Mutating a minibinder against a Bacteroidales mobilization protein

The target was a mobilization protein from Bacteroidales, possibly a single domain of it.

Target sequence: MYTNKENSTKLIRISPSVKKRLEIFQAGDTPNLCIDRMITFFEITGYNPRYASKNPTALVEKRIEDLVKIVKSQERDIFKPILEKMSNMNSGLQDAPDYVRLMNEIRDLKEKNHQLQQQVSENEKAVSDDNAGYADKLKRLAELVKYQLNPDRFVKVKFSDEVKIPINTLQLLIKKIDEEYVL

Starting binder sequence: SALDFLKSIAEELKESLKGEKSSLEQYLEVNGGHFSPKTVKLLKILIQQLQAKIEILEKIIEQIEIIERSERS

The predicted pose of the binder on its target:
């Protein structure tokens, strides 16, 4: 005798926007399978989204790098060898108008593909340079805040673990953040 | 025949590239609001490159079909 317990699980309420995002992320899996895979991923990695940024930069950067590598590898290992085999085909159709038109169109598309490949390399570098710049800015911001709000710089309130911070110190910190670390 | 084999490989690669393009488009739609403008641009360029490759394969398949028809006469 067999009972199907997958259909007797508990119901949960989620907002329409969360439901839409889940349905896209499922990509054809059942909600139960998708959620189970997500939980397993967090358990295995030890990553806790409760204490992480909304979209962890390092994981996104690695995913983008992997996507670029996949496209480059497919270009090198599969697409280019097939094009070389096609270019080695001999045909008595070198004067046929339809065949010549296709040859010219393929030539133009190959030039476009080459230009796009160069743009990938340039934009990959631009993304990498931006990420290094943001990391440096974040480090400098952290150092600024740690220095400006270090309790040792301020007069301790008698009989207390509190310090007095001059209003001017707070205003200068806010001003510096607005001027140097926003955009 | 060698032409049939090459045509089959071209068709198979074309469908694989369409799948890759669709997957990348979905990734950008779901997550693009969280990416920097330069990252969005990079992903769009990758999508354009996949489309150009698909178009090349479509024209190669058409060339093979022209050769096949010519060989039947």
């Amino acid at each position: 005798m067999y009972t199907n317990k997958e259909n007797s699980t508990k119901l949960i309420r989620i907002s329409p926007s969360v439901k839409k995002r889940l349905e896209i992320f499922q990509a054809g899996d059942t909600p139960n399978l998708c959620i189970d895979r997500m939980i397993t991923f967090f358990e295995i990695t030890g990553y806790n989204p409760r204490y992480a940024s909304k979209n962890p930069t390092a994981l996104v950067e690695k995913r983008i790098e992997d996507l670029v590598k996949i496209v480059k590898s497919q270009e090198r290992d599969i697409f280019k060898p097939i094009l070389e085999k096609m270019s080695n085909m001999n045909s008595g159709l070198q004067d046929a108008p339809d065949y010549v038109r296709l040859m010219n169109e393929i030539r133009d598309l190959k030039e476009k593909n080459h230009q796009l490949q160069q743009q990938v390399s340039e934009n990959e570098k631009a993304v990498s340079d931006d990420n290094a710049g943001y990391a440096d800015k974040l480090k400098r911001l952290a150092e600024l805040v740690k220095y400006q709000l270090n309790p040792d710089r301020f007069v301790k309130v008698k009989f207390s673990d509190e310090v007095k911070i001059p209003i001017n110190t707070l205003q200068l910190l806010i001003k510096k953040i607005d001027e140097e670390y926003v955009l | 025949s060698a032409l049939d084999f090459l045509k089959s490989i071209a068709e198979e690669l074309k469908e694989s590239l369409k799948g890759e393009k669709s997957s990348l488009e979905q990734y950008l739609e779901v997550n693009g609001g969280h990416f920097s403008p330069k990252t969005v641009k990079l992903l769009k360029i990758l999508i354009q490159q996949l489309q150009a490759k698909i178009e090349i394969l479509e024209k190669i398949i058409e060339q093979i079909e022209i050769i096949e028809r010519s060989e039947r006469s």

Every structure and every effect on binding described here came from computational prediction, and none was measured.

1. The first design changed binder leucine 17 to arginine and lysine 41 to methionine, and its predicted affinity was far lower than that of the starting binder. Leu17, in the first helix, had rested against target Gln74, while Lys41, in the second, had lain against target Asn123. After the mutations the binder could not be placed on the target with any confidence, so there were no new contacts to read. Putting a charge in place of an interface leucine may have been costly, but the two mutations were never separated. Neither was kept.

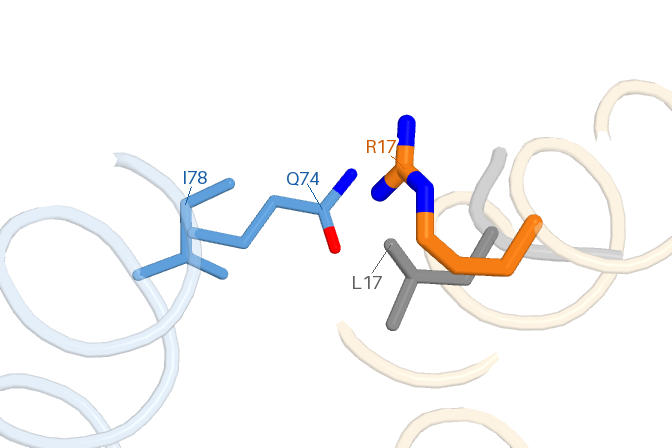
Binder leucine 17 to arginine beside target Gln74 and Ile78, with the old side chain in gray, the new one in orange and the target's residues in blue. Here and below, any dashes link polar atoms that lie close in one sampled model; the text counts only contacts that most of the models share.

2. When the binder took on serine 16 to glutamine, its engagement with the target was predicted to be preserved. Neither side chain made a consistent contact from this spot in the first helix, which probably explains why one neutral polar residue did as well as another. Far along the binder, Ile67 picked up target Leu93, to no evident benefit. The starting sequence remained the best design so far.

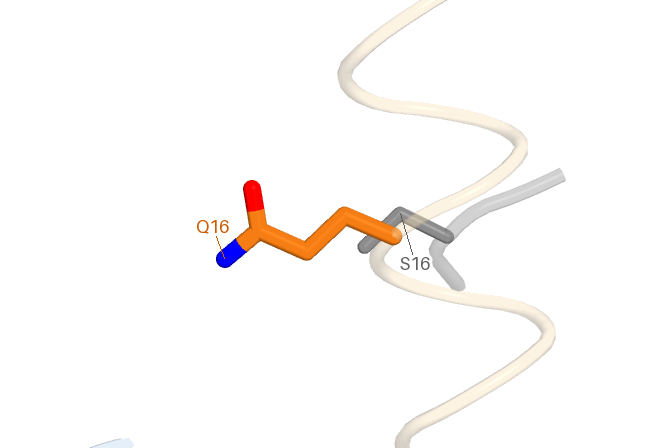
Binder serine 16 to glutamine, with no target residue near enough to be drawn.

3. With glutamine 49 changed to glutamate, the modelled engagement faded sharply. Gln49, midway along the second helix, had hydrogen-bonded to target Asn113 and leaned on Leu116. Glutamate kept Leu116 and reached Val71, but its hydrogen bond went to Gln117 instead. Elsewhere, binder Tyr27, Lys38 and Thr39 lost target Leu67, Ala126 and Ile64, respectively, although some packing was gained toward the binder's C-terminus. The two side chains are nearly the same shape, so chemistry was the likely cause: an amide can both donate and accept hydrogen bonds, whereas a carboxylate only accepts, and its charge is expensive to bury near target Val71 and Glu75. Glutamine stayed.

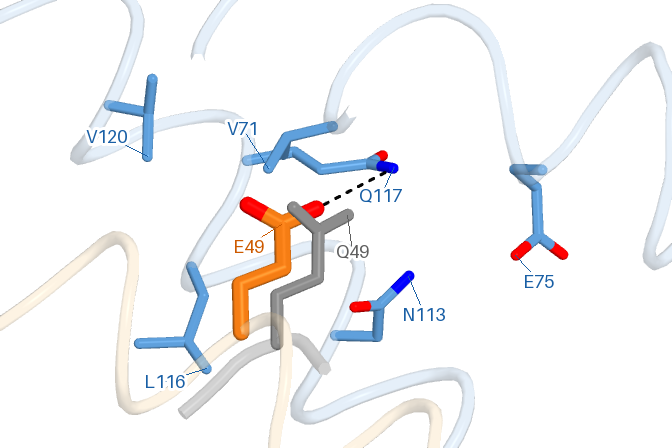
Binder glutamine 49 to glutamate among target Val71, Glu75, Asn113, Leu116, Gln117 and Val120.

4. The design carrying glutamate 55 to tyrosine was predicted to associate less readily than the best design so far. This second-helix position lay against target Leu109 both before and after, so the contacts did not explain the loss. The aromatic ring found no additional partner, and the mutation was dropped.

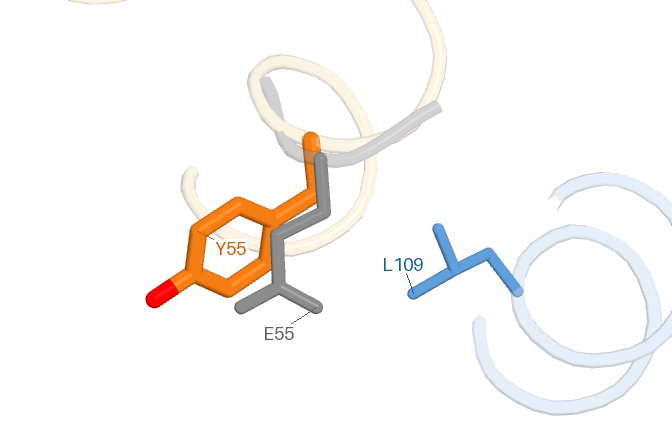
Binder glutamate 55 to tyrosine next to target Leu109.

5. With threonine 39 to leucine and glutamate 55 to tyrosine together, the computed affinity fell a long way. Thr39, near the start of the second helix, had packed against target Ile64, and Glu55 against Leu109, but the double mutant gave no reliable bound arrangement. Since Tyr55 alone had done less harm, Leu39 seemed to add to the damage, at least in this combination. There was no dependable structure to show why, and both mutations were discarded.

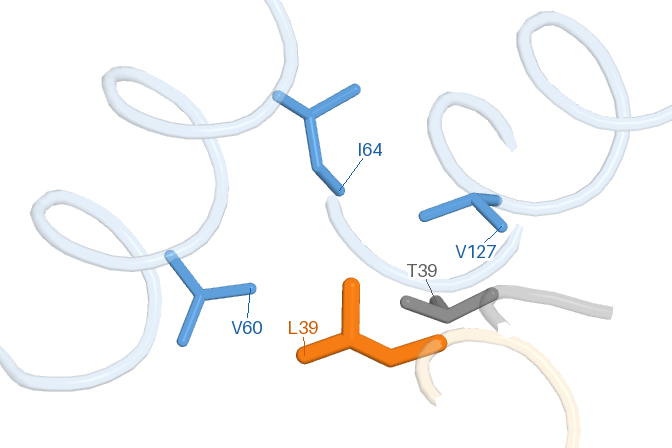
Binder threonine 39 to leucine near target Val60, Ile64 and Val127.

6. With lysine 59 to arginine, the modelled binder appeared to hold the target about as tightly as before. Lys59, in the second helix, had laid its hydrocarbon stem on target Leu102 and Ile106 and formed a salt bridge with Glu105. Arginine did all of this and also touched Leu109, while binder Ile67 again reached target Leu93. One long, positive side chain evidently substituted for the other, and lysine was retained.

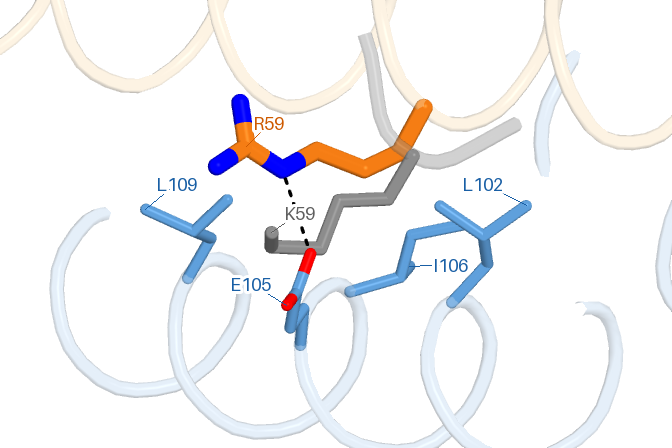
Binder lysine 59 to arginine with target Leu102, Glu105, Ile106 and Leu109.

7. For alanine 52 to valine, the predicted affinity was higher than that of the best design so far. Ala52, in the middle of the second helix, had only grazed target Leu116. Valine settled against Leu109, Lys112, Asn113 and Leu116, which lie on successive turns of a target helix. Its branched, nonpolar side chain probably filled space that alanine had left empty between the leucines. The gain came even though binder Glu62 lost its salt bridge to target Arg101. This became the best design so far, and Val52 was carried forward.

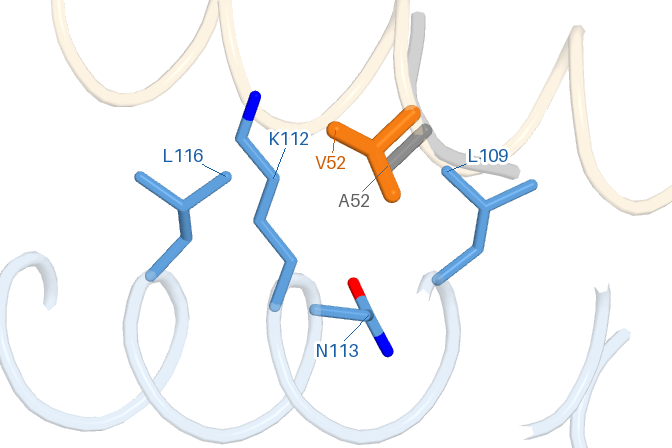
Binder alanine 52 to valine against target Leu109, Lys112, Asn113 and Leu116.

8. Once glutamate 20 was changed to glutamine, engagement was expected to stay much as it was. In the Val52 design, Glu20 in the first helix hydrogen-bonded to target Gln74, and glutamine made the same link. The target's amide can pair with either a carboxylate or another amide, so the negative charge appeared dispensable here. The mutation was not taken up.

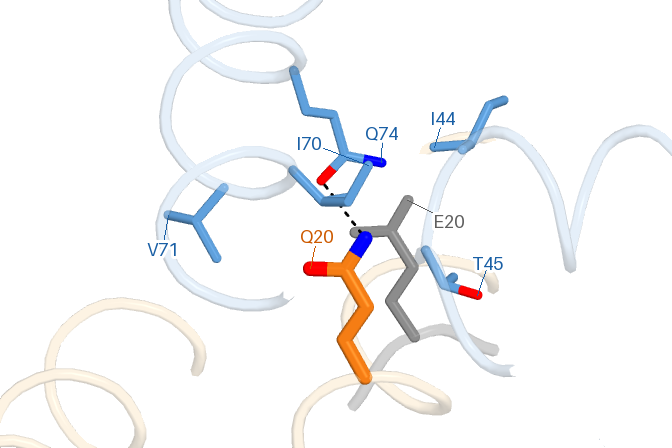
Binder glutamate 20 to glutamine near target Ile44, Thr45, Ile70, Val71 and Gln74.

9. Combining alanine 10 to leucine with lysine 59 to glutamine weakened the predicted engagement. Ala10, in the first helix, had just brushed target Ile82, and leucine managed only glancing contact with Ile82 and Met86. Nearby, binder Ile9 came off target Ile82 and binder Leu13 came off Phe79. Gln59 kept target Leu102 and Ile106 but gave up Leu109 and the salt bridge to Glu105. The larger residue at 10 may have disturbed the seating of the first helix, though the loss could not be assigned to either mutation alone. Both were left behind.

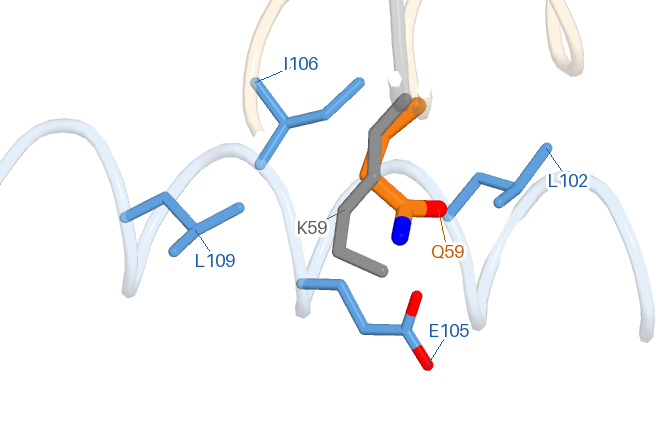
Binder lysine 59 to glutamine with target Leu102, Glu105, Ile106 and Leu109.

10. The glutamate 62 to leucine design was computed to associate about as readily as the best design so far. Glu62, late in the second helix, was by now touching only target Leu102, and leucine did the same. Binder Tyr27 also picked up target Ile64. A more hydrophobic side chain brought no advantage, perhaps because this position was too peripheral to bury it well, and glutamate remained.

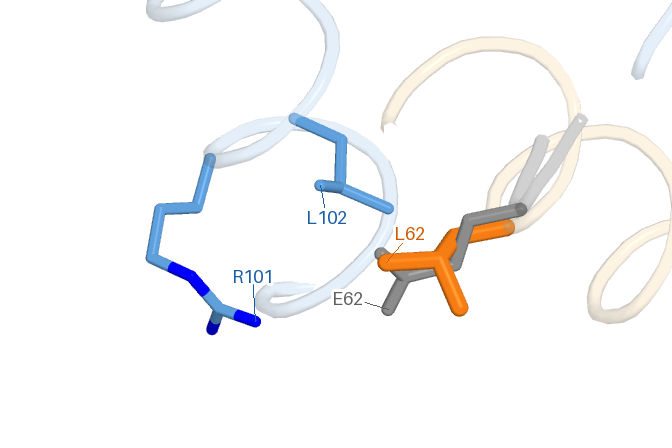
Binder glutamate 62 to leucine beside target Arg101 and Leu102.

11. With leucine 6 to proline and leucine 42 to histidine, the predicted affinity dropped. Leu6, early in the first helix, had covered target Ile82, Lys85 and Met86, of which proline retained only Ile82. In the second helix, His42 kept the leucine's contacts with target Val120, Asn123 and Glu124 but lost Val127. The whole binder shifted: its Ile9 moved from target Ile82 to Phe79, and its Leu13 and Lys41 left Ile78 and Asn123, respectively. Proline lacks the backbone hydrogen that a helix relies on, and histidine is a polar partner for valines, so either could have contributed. Neither was adopted.

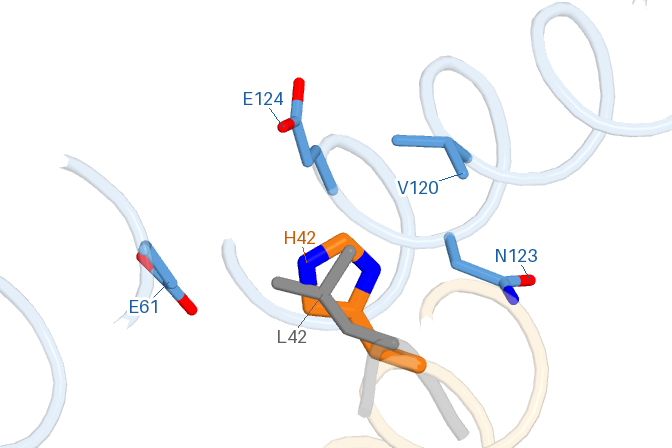
Binder leucine 42 to histidine near target Glu61, Val120, Asn123 and Glu124, with the old binder laid onto the new pose.

12. With glutamate 62 to arginine, the binder appeared in the model to bind just as tightly as the best design so far. Arginine rested on target Leu102, as glutamate had. Reversing the charge beside target Arg101 thus carried no evident penalty. Acidic, nonpolar and basic residues had now all behaved alike at this position, suggesting that it contributed little specific recognition. Glu62 was left in place.

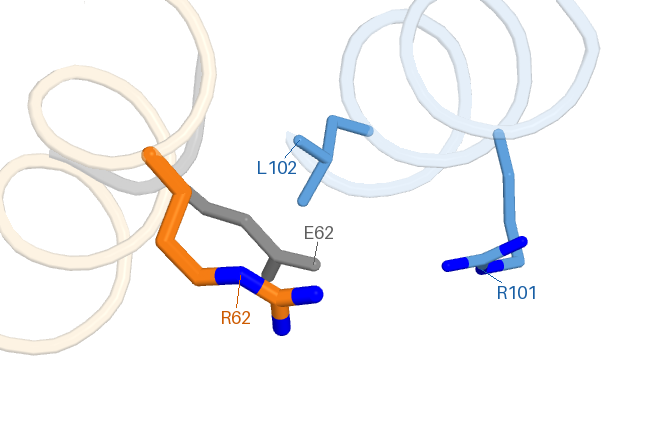
Binder glutamate 62 to arginine beside target Arg101 and Leu102.

13. Lysine 59 to leucine gave a predicted affinity essentially the same as that of the best design so far. Leucine packed against target Leu102, Glu105 and Ile106, but lost the lysine's contact with Leu109 and could form no salt bridge. The ion pair with Glu105 therefore seemed replaceable, possibly because nonpolar packing made up for it. That also cautioned against blaming design 9 on the missing charge alone. Lysine was kept.

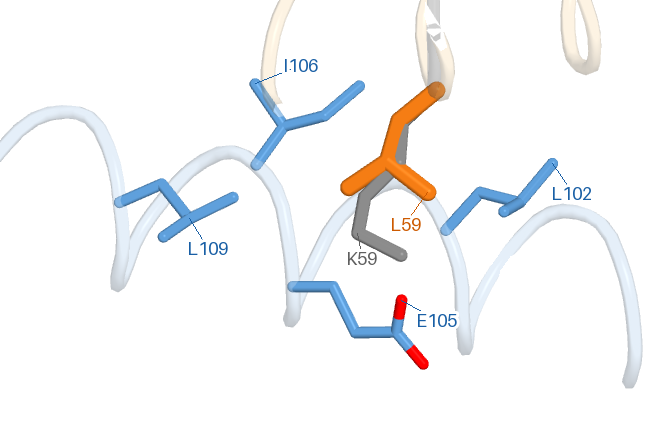
Binder lysine 59 to leucine with target Leu102, Glu105, Ile106 and Leu109.

14. When the binder acquired glutamine 63 to arginine, its modelled engagement held steady. Gln63, late in the second helix, had sat among target Met86, Tyr99, Leu102 and Ile106. Arginine hydrogen-bonded to Tyr99 and to the backbone of Met86 and Met89, and packed against Met89, Tyr99, Leu102 and Met103. Binder Leu6, Leu17 and Ile56 gained packing, but binder Ile64 lost target Met86 and binder Lys59 packed less extensively. The new hydrogen bonds may merely have paid for these losses and for bringing a charge into hydrophobic surroundings. The Val52 design remained the best so far.

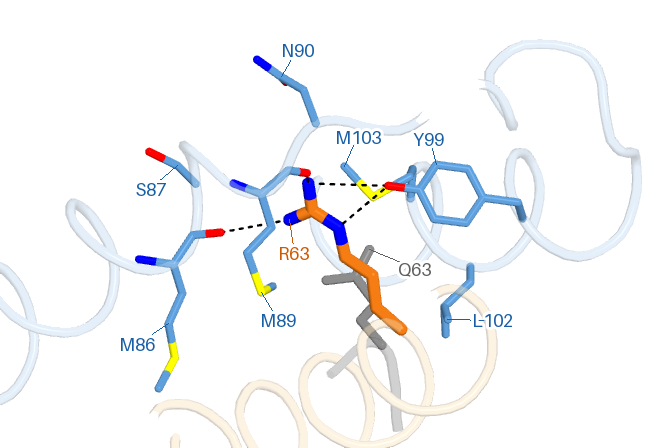
Binder glutamine 63 to arginine among target Met86, Met89, Tyr99, Leu102 and Met103.

15. With threonine 39 to tyrosine and isoleucine 45 to alanine, both in the second helix, the predicted engagement intensified. Thr39 had touched only target Ile64, whereas tyrosine spanned Glu61, Ile64 and Val127, linking two target helices. Ile45 had packed against target Gln119, Val120 and Asn123, which alanine scarcely reached. Binder Glu20, Leu24 and Tyr27 gained target Val71, Ile64 and Val60, respectively, while binder Leu6 lost target Met86 and binder Leu46 lost Val71. The long, flat ring may have bridged a gap in a way that leucine had not in design 5, and the smaller residue at 45 may have let the binder settle, but neither mutation was tested alone. Both joined Val52 in the new best design so far.

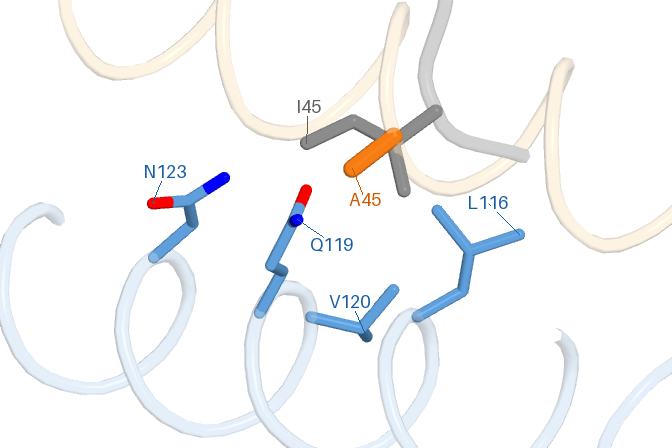
Binder isoleucine 45 to alanine facing target Leu116, Gln119, Val120 and Asn123.

16. The leucine 6 to lysine design was predicted to associate less readily than the best design so far. Leu6 had packed against target Ile82 and Lys85, and lysine abandoned both for Met89. The first helix rearranged its contacts: binder Ile9, Leu13 and Leu17 gained target Met86, Ile82 and Phe79, respectively, but binder Leu3 lost Met89 and binder Ser16 lost the hydrogen bond it had been making to Gln74. A charged side chain presumably suited neither the nonpolar Ile82 nor the positive Lys85. Like the proline design, this pointed to the value of leucine's packing here, and leucine stayed.

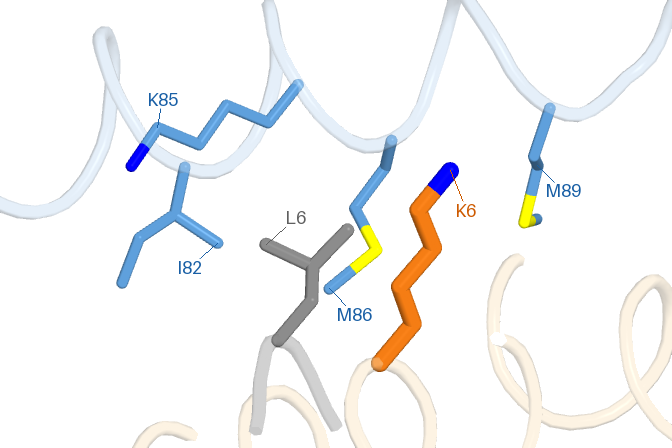
Binder leucine 6 to lysine near target Ile82, Lys85, Met86 and Met89.

The best design overall was design 15, which carried threonine 39 to tyrosine, isoleucine 45 to alanine and alanine 52 to valine. Its interface was modelled with confidence, and its predicted binding was far better than that of the starting binder.

Final binder sequence: SALDFLKSIAEELKESLKGEKSSLEQYLEVNGGHFSPKYVKLLKALIQQLQVKIEILEKIIEQIEIIERSERS

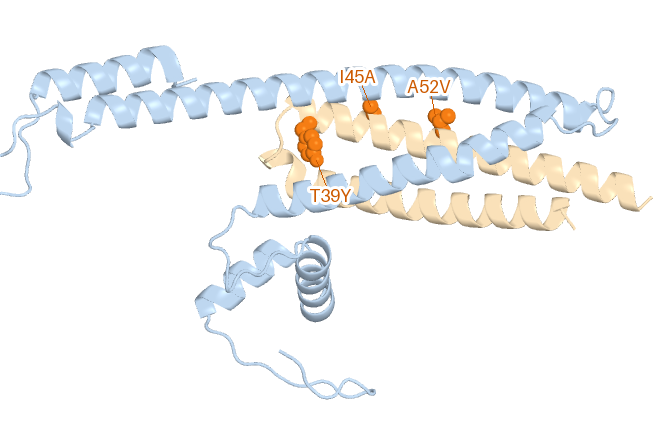
The whole final complex, with the target in pale blue, the binder in pale orange and the side chains that differ from the start as orange spheres.

Taken together, the predictions favored a binder that laid two helices along the target's long, largely hydrophobic helical surfaces. In the final model, binder Leu6, Ile9, Leu13, Ile56, Leu57 and Ile60 covered the stretch from target Ile78 to Met86. Binder Leu24, Tyr27, Phe35 and Leu43 gathered around target Ile64, and binder Leu42 and Leu46 met target Val120. Binder Lys38 and Lys53 formed salt bridges with target Asp130 and Glu75. Most of these positions were never mutated, so their importance was inferred from contacts alone.

The clearest preferences on the binder were for a compact, branched hydrophobe at 52, against target Leu109 and Leu116; a neutral amide at 49, bonding to target Asn113 and Gln117; and leucine at 6, against target Ile82. Tyrosine at 39 and alanine at 45 were favored as a pair. Positions 16, 20, 59, 62 and 63 tolerated the single mutations tried, but gained nothing from them, even when new hydrogen bonds appeared. The predictions argued against a negative charge at 49, lysine at 6 and tyrosine at 55. They also disfavored the combinations Arg17 with Met41, Leu39 with Tyr55, Leu10 with Gln59, and Pro6 with His42.